Researcher: The target is holo-[acyl-carrier-protein] synthase from unclassified Gammaproteobacteria, and the binder is a nanobody. How does the starting design sit on it?

Target sequence: MIYGVGTDICKLSRIESMKSLDAFAEKILSDNEKKIFSSKDETQKIKFLGLQFAAKEAFVKALGTGFKKPMMPNQISVLRNDEGKPIIEFDESIKSFINDLGIKSSHVSLSDDGGYAVAFVILEA

Starting design: QVQLQESGGGLVQPGGSLRLSCAASGRIENKIASSWFRQAPGKEREFVAVAVDRLPITFYADSVQGRFTVSRDDAKNTVYLQMNSLKPEDTAVYYCAIFVSIKGGVSVAYWGQGTQVTVSS

Predicted complex (target, then binder):
């Protein structure tokens, strides 16, 4: 059963124009995502942040709540599995919250093209 | 009230093609995505394809990537699924779903009735 659907679009030039990419990364990235971020060059950092931000915004739109306690952006990880498919993982601190909503699975799709990062998220209960 | 009607399903040989259509009975406010799902007998419904509203951006399930193309004709209130190189594992009831945003940022879906696609040698 479909719990919710969300999409978000992040213009990469907006990320590029920020005073500090590191400050933004600290705000939105999980520890596992920060490891990936730190290994990237400047252009790759902008794209990565755009994709991760769009994915997290799409996720909370699918959830219908926005980012608020107990859930913050850095408690969600958008990673790639062994086949390169994007996946969503939750910090232990929010796993019970997600389970209590009845959410059994998630699907995330990501694309960066033409100066935009786009995400589409499906949550199933 | 908006209703969705799928058409274009049927029986086809492996390697064949079908084009599914999903027509909406009226204007849909706050549309965010037009999509296709499918359900084979005894299996859970699975995502197939989505066209993001107002953008030339589409996403596909891995199992159909490169073979299926989702598109829309906004003037006709219609979304399409072009299915090429069909395989027996594509046999399912295909549903269109149109997702809309409502008060509070919650997404809800209009679902069609479904159309049967059977790929059999």
């Amino acid at each position: 059963m479909i719990y919710g659907v969300g999409t978000d679009i992040c213009k990469l030039s907006r990320i590029e124009s920020m005073k500090s990419l590191d400050a933004f990364a600290e705000k939105i990235l999980s520890d596992n995502e920060k490891k990936i971020f730190s290994s990237k060059d400047e252009t790759q950092k902008i794209k990565f942040l755009g994709l991760q931000f769009a994915a997290k915004e799409a996720f909370v739109k699918a959830l219908g709540t926005g980012f608020k306690k107990p859930m913050m952006p850095n408690q969600i990880s958008v990673l790639r599995n062994d086949e390169g498919k994007p996946i969503i993982e939750f910090d232990e601190s929010i796993k019970s919250f997600i389970n209590d909503l009845g959410i059994k699975s998630s699907h995330v799709s990501l694309s960066d093209d033409g100066g935009y990062a786009v995400a589409f998220v499906i949550l199933e209960a | 009230q908006v209703q969705l009607q799928e058409s274009g399903g049927g029986l086809v040989q492996p390697g064949g093609s079908l084009r599914l259509s999903c027509a909406a009975s009226g204007r849909i406010e706050n549309k965010i995505a037009s999509s296709w799902f499918r359900q084979a007998p005894g299996k859970e419904r699975e995502f197939v394809a989505v066209a993001v509203d107002r953008l030339p951006i589409t996403f596909y399930a891995d199992s159909v990537q490169g073979r299926f193309t989702v598109s829309r004709d906004d003037a006709k209130n219609t979304v399409y699924l072009q299915m090429n190189s069909l395989k027996p594992e594509d046999t399912a009831v295909y549903y269109c779903a149109i997702f809309v945003s409502i008060k509070g940022g919650v997404s809800v879906a209009y679902w069609g009735q479904g159309t049967q696609v059977t790929v059999s040698s």

Modeller: The prediction cannot place it reliably. All structures and binding outcomes here are computed, and none is measured. Residues are numbered sequentially along each chain, without an antibody numbering scheme. Each new design is compared with the best so far, called the template.

Researcher: What happens with L to V at position 55 and I to V at position 57, both in CDR2?

Modeller: The design ranks better and becomes the template. It now has a defined placement, with binder V55 against target I9 and binder V57 against target V118. Compact hydrophobic side chains plausibly suit these nonpolar strand residues, though neither mutation can be credited alone.

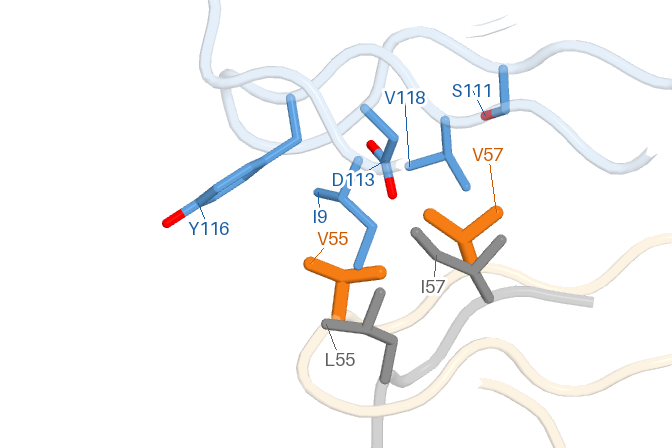
Binder positions 55 (L to V) and 57 (I to V) near target I9, Y116 and V118, with old side chains gray, new ones orange and target residues blue. The close-ups each come from a single predicted structure, whose polar contacts are dashed; the text counts only contacts that most of the models share.

Researcher: And in CDR3, F to L at position 99 with S to E at position 101?

Modeller: This comes out ahead in the prediction, and both mutations are kept. Binder L99 rests on target V5, as the phenylalanine does. Where serine has no consistent partner, binder E101 forms a salt bridge with target K61. Binder S107 also gains packing and a backbone-to-backbone hydrogen bond with that lysine. Charge pairing may help anchor the loop, but its effect is not isolated.

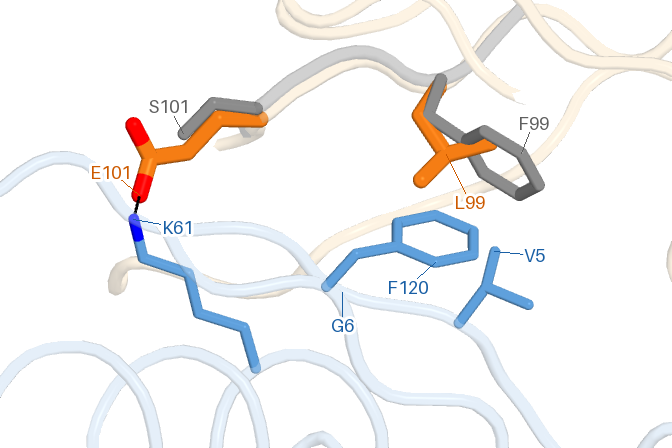
Binder positions 99 (F to L) and 101 (S to E), with target V5, K61 and F120.

Researcher: What about F to L at position 59 in CDR2, with L to V at position 99?

Modeller: It ranks far worse, so the template stays. There, binder F59 lies across target S109, L110, S111, V118 and F120, and binder L99 meets target V5. With both shortened, the nanobody has no reliable placement, perhaps because it covers too little of those strands.

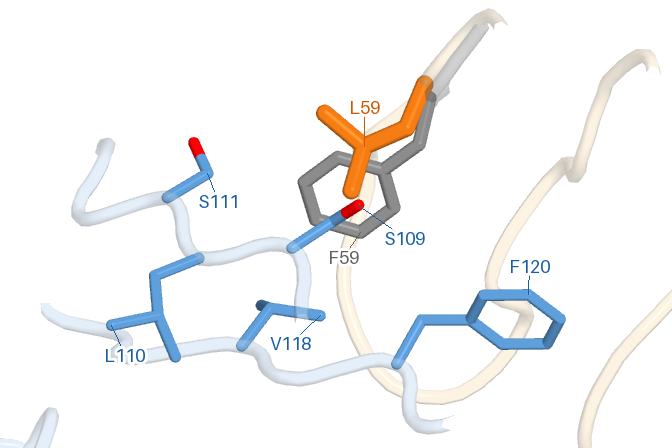
F to L at binder position 59, overlaid on the template's pose beside target S109, V118 and F120.

Researcher: What does G to N at position 104, in CDR3, do?

Modeller: The ranking is essentially unchanged, and the template keeps glycine. Neither residue holds a steady contact with the target, which may be why.

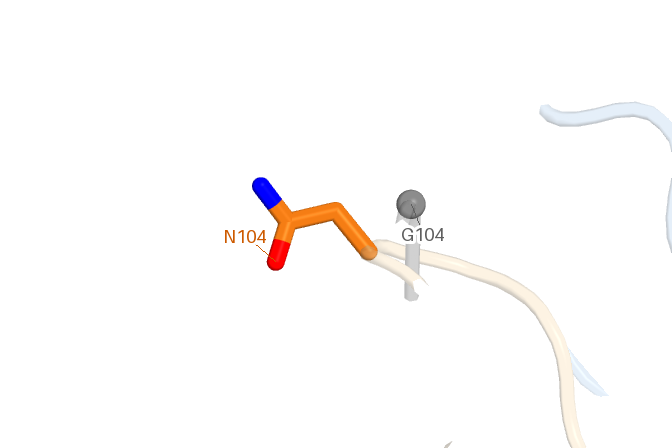
G to N at binder position 104, with no target residue near enough to draw.

Researcher: How about G to S at position 105 and V to I at position 108, in the same loop?

Modeller: That is a better predicted binder, and it becomes the template. Binder I108 reaches target V5, where the shorter valine has no stable contact. Binder S105 only grazes target K61 and G64, much as glycine grazes the lysine.

The neighbours shift too. Binder V106 leaves target G64 for V5 and G6, binder S107 loses its hold on target K61, and binder V57 gains target S111. Fuller hydrophobic cover of target V5 may outweigh the losses, but the credit belongs to the pair.

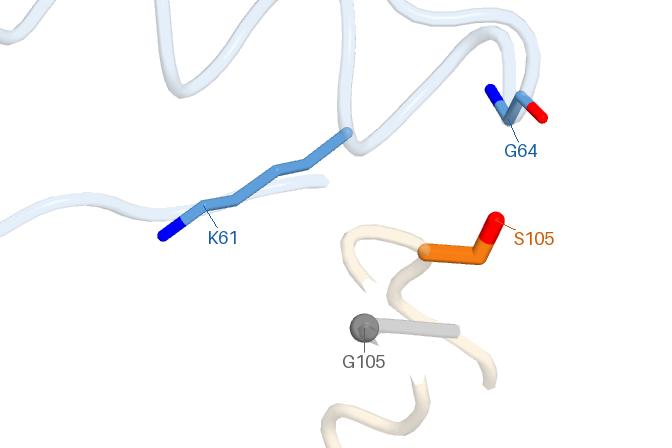
G to S at binder position 105 near target K61 and G64, with the old binder overlaid on the new pose.

Researcher: Then V to A at position 106 with I to F at position 108?

Modeller: The design falls far behind in the prediction and is dropped. In the template, both positions touch target V5, and binder V106 also meets target G6 and K61, forming a backbone hydrogen bond with the latter. The variant cannot be placed confidently. Alanine may leave a gap, phenylalanine may crowd the site, or both.

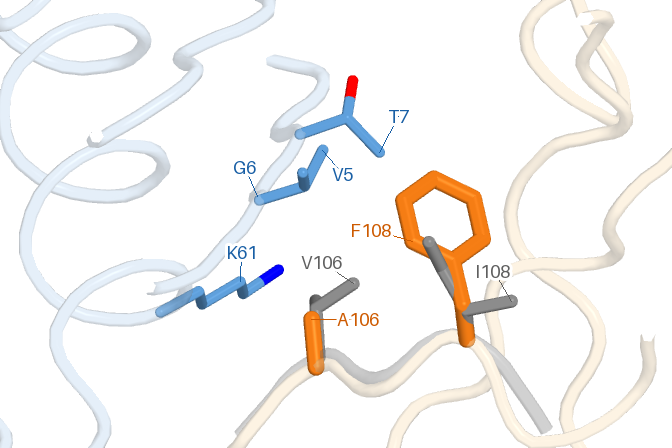
Binder positions 106 (V to A) and 108 (I to F), with target V5, G6, T7 and K61.

Researcher: And L to W at position 99 alone?

Modeller: It is a far poorer predicted binder, so leucine stays. Leucine fits against target V5, whereas tryptophan leaves the whole placement uncertain. Its double ring is probably too bulky here.

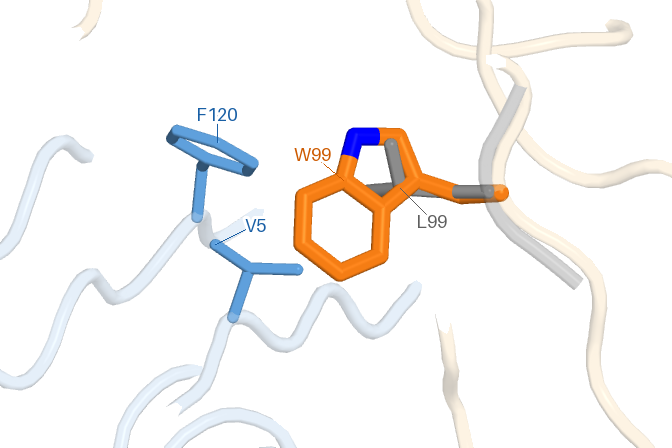
L to W at binder position 99, overlaid on the template's pose near target V5 and F120.

Researcher: In CDR2, what about P to F at position 56 and F to Y at position 59?

Modeller: This ranks far worse, and neither is kept. The template's P56 only brushes target D113, while its F59 packs broadly on the strands. The variant has no dependable pose. Removing proline could loosen the loop, and tyrosine's hydroxyl could be costly to bury, but this design cannot separate the two.

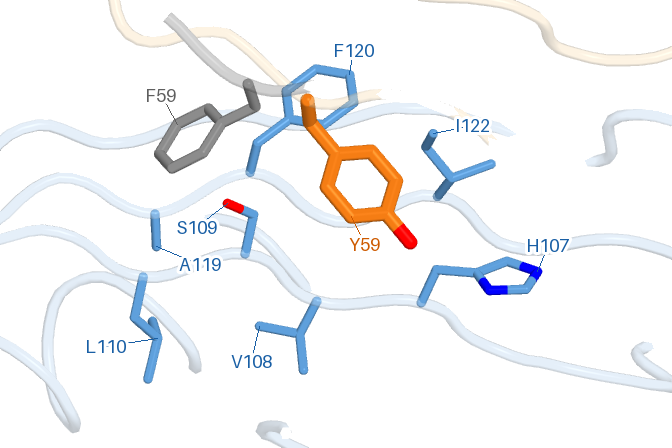
F to Y at binder position 59, with target S109, L110, F120 and I122.

Researcher: What follows from V to F at position 52, also in CDR2?

Modeller: It comes out about level, and valine stays. Valine contacts target I9 and V118, while phenylalanine keeps V118 and trades I9 for T7 and F120. Binder V57 also loses target S111, so gains and losses may cancel.

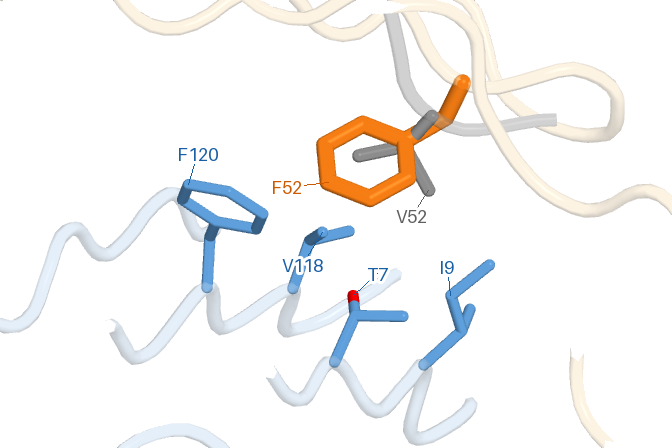
V to F at binder position 52, among target T7, I9, V118 and F120.

Researcher: And next door, D to F at position 53?

Modeller: That ranks worse and is set aside. Either side chain merely skims target I9, so the ring adds hydrophobic surface without finding real packing. Binder V57 loses target S111, but that also happens in the previous, level design, so the contacts do not clearly explain the drop.

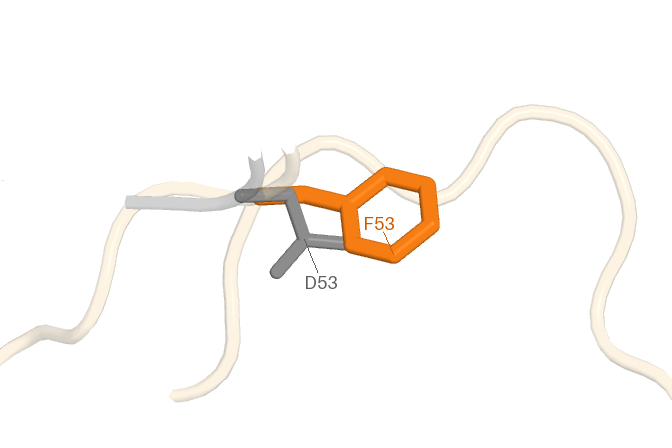
D to F at binder position 53, with no target residue close enough to show.

Researcher: What about F to I at position 59 with V to I at position 106?

Modeller: The pair comes out far behind in the prediction, leaving the template unchanged. Binder F59's strand packing and V106's hold on target V5, G6 and K61 give way to an uncertain placement. Isoleucine may be a poor substitute for a flat ring, though extra bulk at position 106 could also matter.

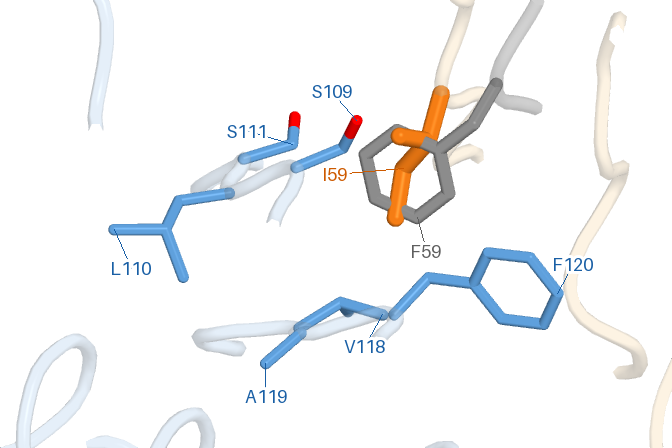
F to I at binder position 59, facing target S109, S111, V118 and F120.

Researcher: How does E to Y at position 101 fare?

Modeller: It ranks far worse, so glutamate is retained. Binder E101 packs against target K61 and pairs with its positive charge. Neutral tyrosine cannot form that salt bridge, and no convincing pose remains. This single mutation suggests that the charge matters, although the ring's size may contribute.

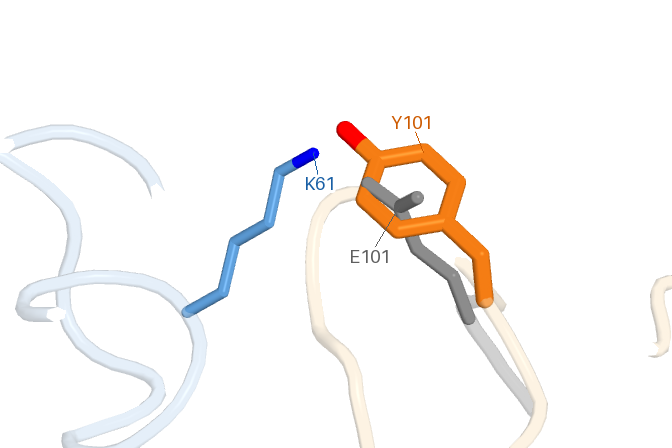
E to Y at binder position 101, overlaid on the template's pose beside target K61.

Researcher: What does G to N at position 104 do on the current template?

Modeller: Here it ranks better and is carried forward. Both residues only lightly touch target V60 and K61, in a helix, and binder V57 loses target S111, so the contacts do not explain the gain. The binder loop now carries S105 and I108, which may be why a previously neutral mutation behaves differently.

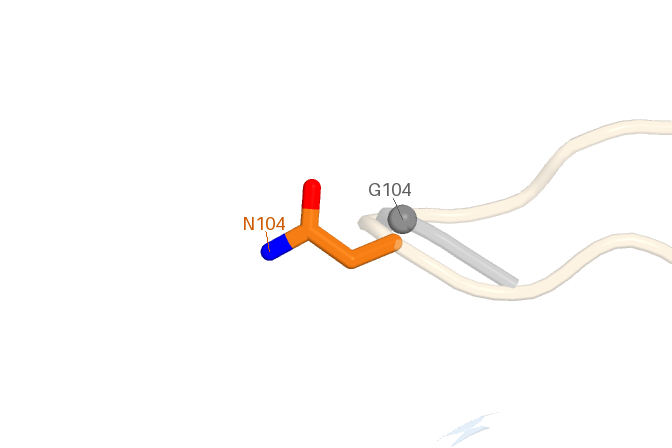
G to N at binder position 104, with no target residue within drawing distance.

Researcher: And F to I at position 59 together with L to V at position 99?

Modeller: This is a far poorer predicted binder and is not adopted. It has a defined pose, but thinner packing. Binder I59 keeps target S109, S111 and V118 while losing L110 and F120. Binder V99 only grazes target V5 and F120, where leucine packs against V5. Binder E44, in the framework, also loses its packing and hydrogen bond with target M1. Both replacements appear too small, though their shares of the loss are unknown.

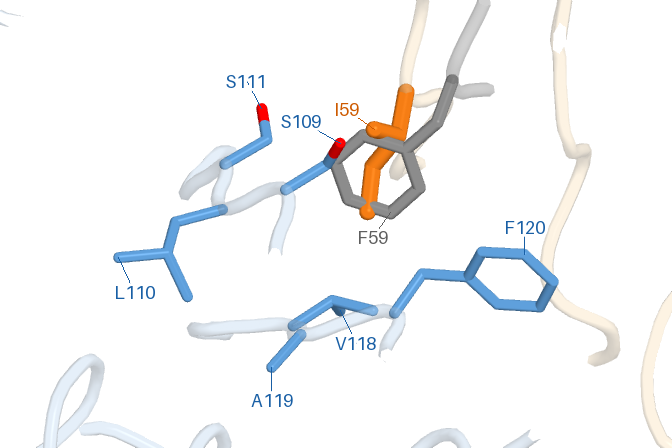
F to I at binder position 59, with target S109, L110, S111, V118 and F120.

Researcher: What about F to L at position 59 with L to S at position 99?

Modeller: It lands far behind in the prediction, and the template stands. The nanobody can no longer be placed reliably. Leucine lacks the ring that spans the target strands, and small, polar serine is probably a poor partner for target V5.

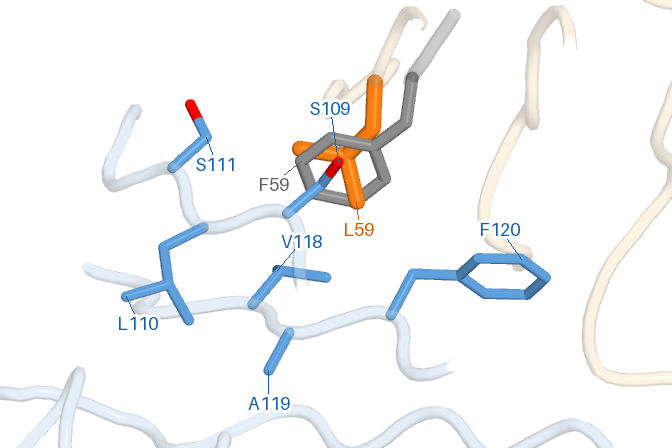
F to L at binder position 59, near target L110, V118 and F120.

Researcher: In CDR1, what does I to V at position 32 do?

Modeller: The design ranks better and becomes the template. Both side chains rest on target T7, and the new contact is elsewhere, between binder V55 and target V118. Trimming a methyl group may let CDR2 settle closer.

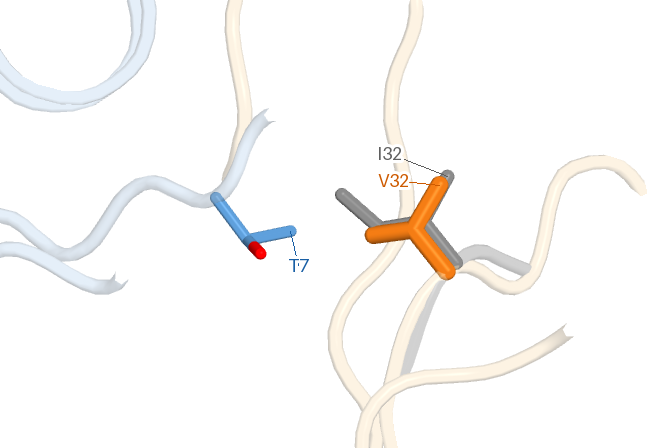
I to V at binder position 32, beside target T7.

Researcher: And N to G at position 30, in CDR1, with V to F at position 52?

Modeller: They rank about even with the template, and neither is kept. Binder position 30 has no lasting target contact either way. Binder F52 keeps target I9 and V118 and adds T7 and F120, but binder V32 loses target T7. The ring again seems to redistribute packing without improving it.

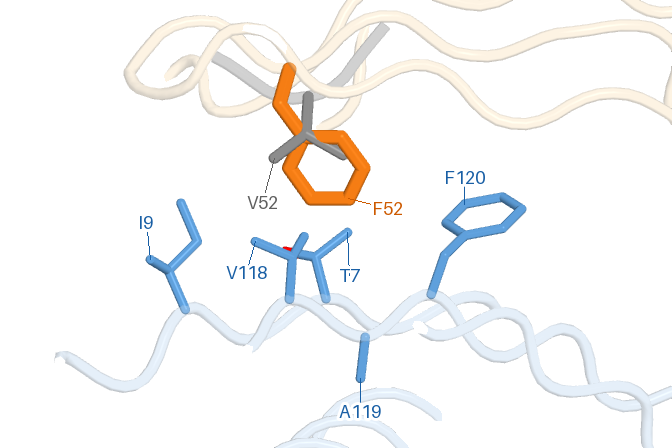
V to F at binder position 52, with target T7, I9, V118 and F120.

Researcher: Which design is best overall?

Modeller: It is the template that gains valine at position 32: QVQLQESGGGLVQPGGSLRLSCAASGRIENKVASSWFRQAPGKEREFVAVAVDRVPVTFYADSVQGRFTVSRDDAKNTVYLQMNSLKPEDTAVYYCAILVEIKNSVSIAYWGQGTQVTVSS

Its changes from the start are V32, V55, V57, L99, E101, N104, S105 and I108. It ranks far better than the starting design, and its predicted interface is confident.

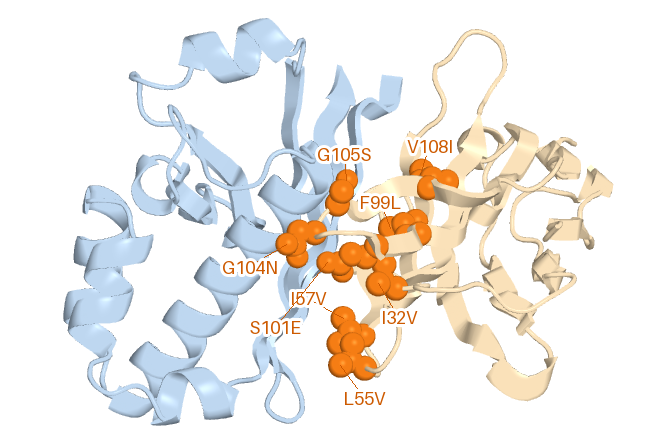
The final complex, with the target pale blue, the binder pale orange and side chains that differ from the start as orange spheres.

Researcher: So what does this target want from a binder?

Modeller: The predictions favor closely fitted hydrophobic cover of its strands. In CDR2, that means valines at 52, 55 and 57 around target I9 and V118, and phenylalanine at 59 across target S109 to S111, V118 and F120. Every design replacing that phenylalanine ranks far worse, though each also carries another mutation. In CDR1, they favor valine at 32 against target T7.

In CDR3, they favor aliphatic L99, V106 and I108 around target V5, and acidic E101 opposite target K61. Binder N104 helps only in the later loop setting.

The modelled interface also uses framework positions that no design varies. Binder F37 meets target I2, binder F47 meets target F120 and I122, binder E44 hydrogen-bonds to the backbone of target M1, and binder D62 forms a salt bridge with target K85.

The predictions argue against tryptophan at binder position 99, tyrosine at 101, phenylalanine at 53, alanine at 106 paired with phenylalanine at 108, and shrinking 59 and 99 together. No design that introduces an aromatic residue comes out ahead, so matching size and charge appears to count for more than adding bulk.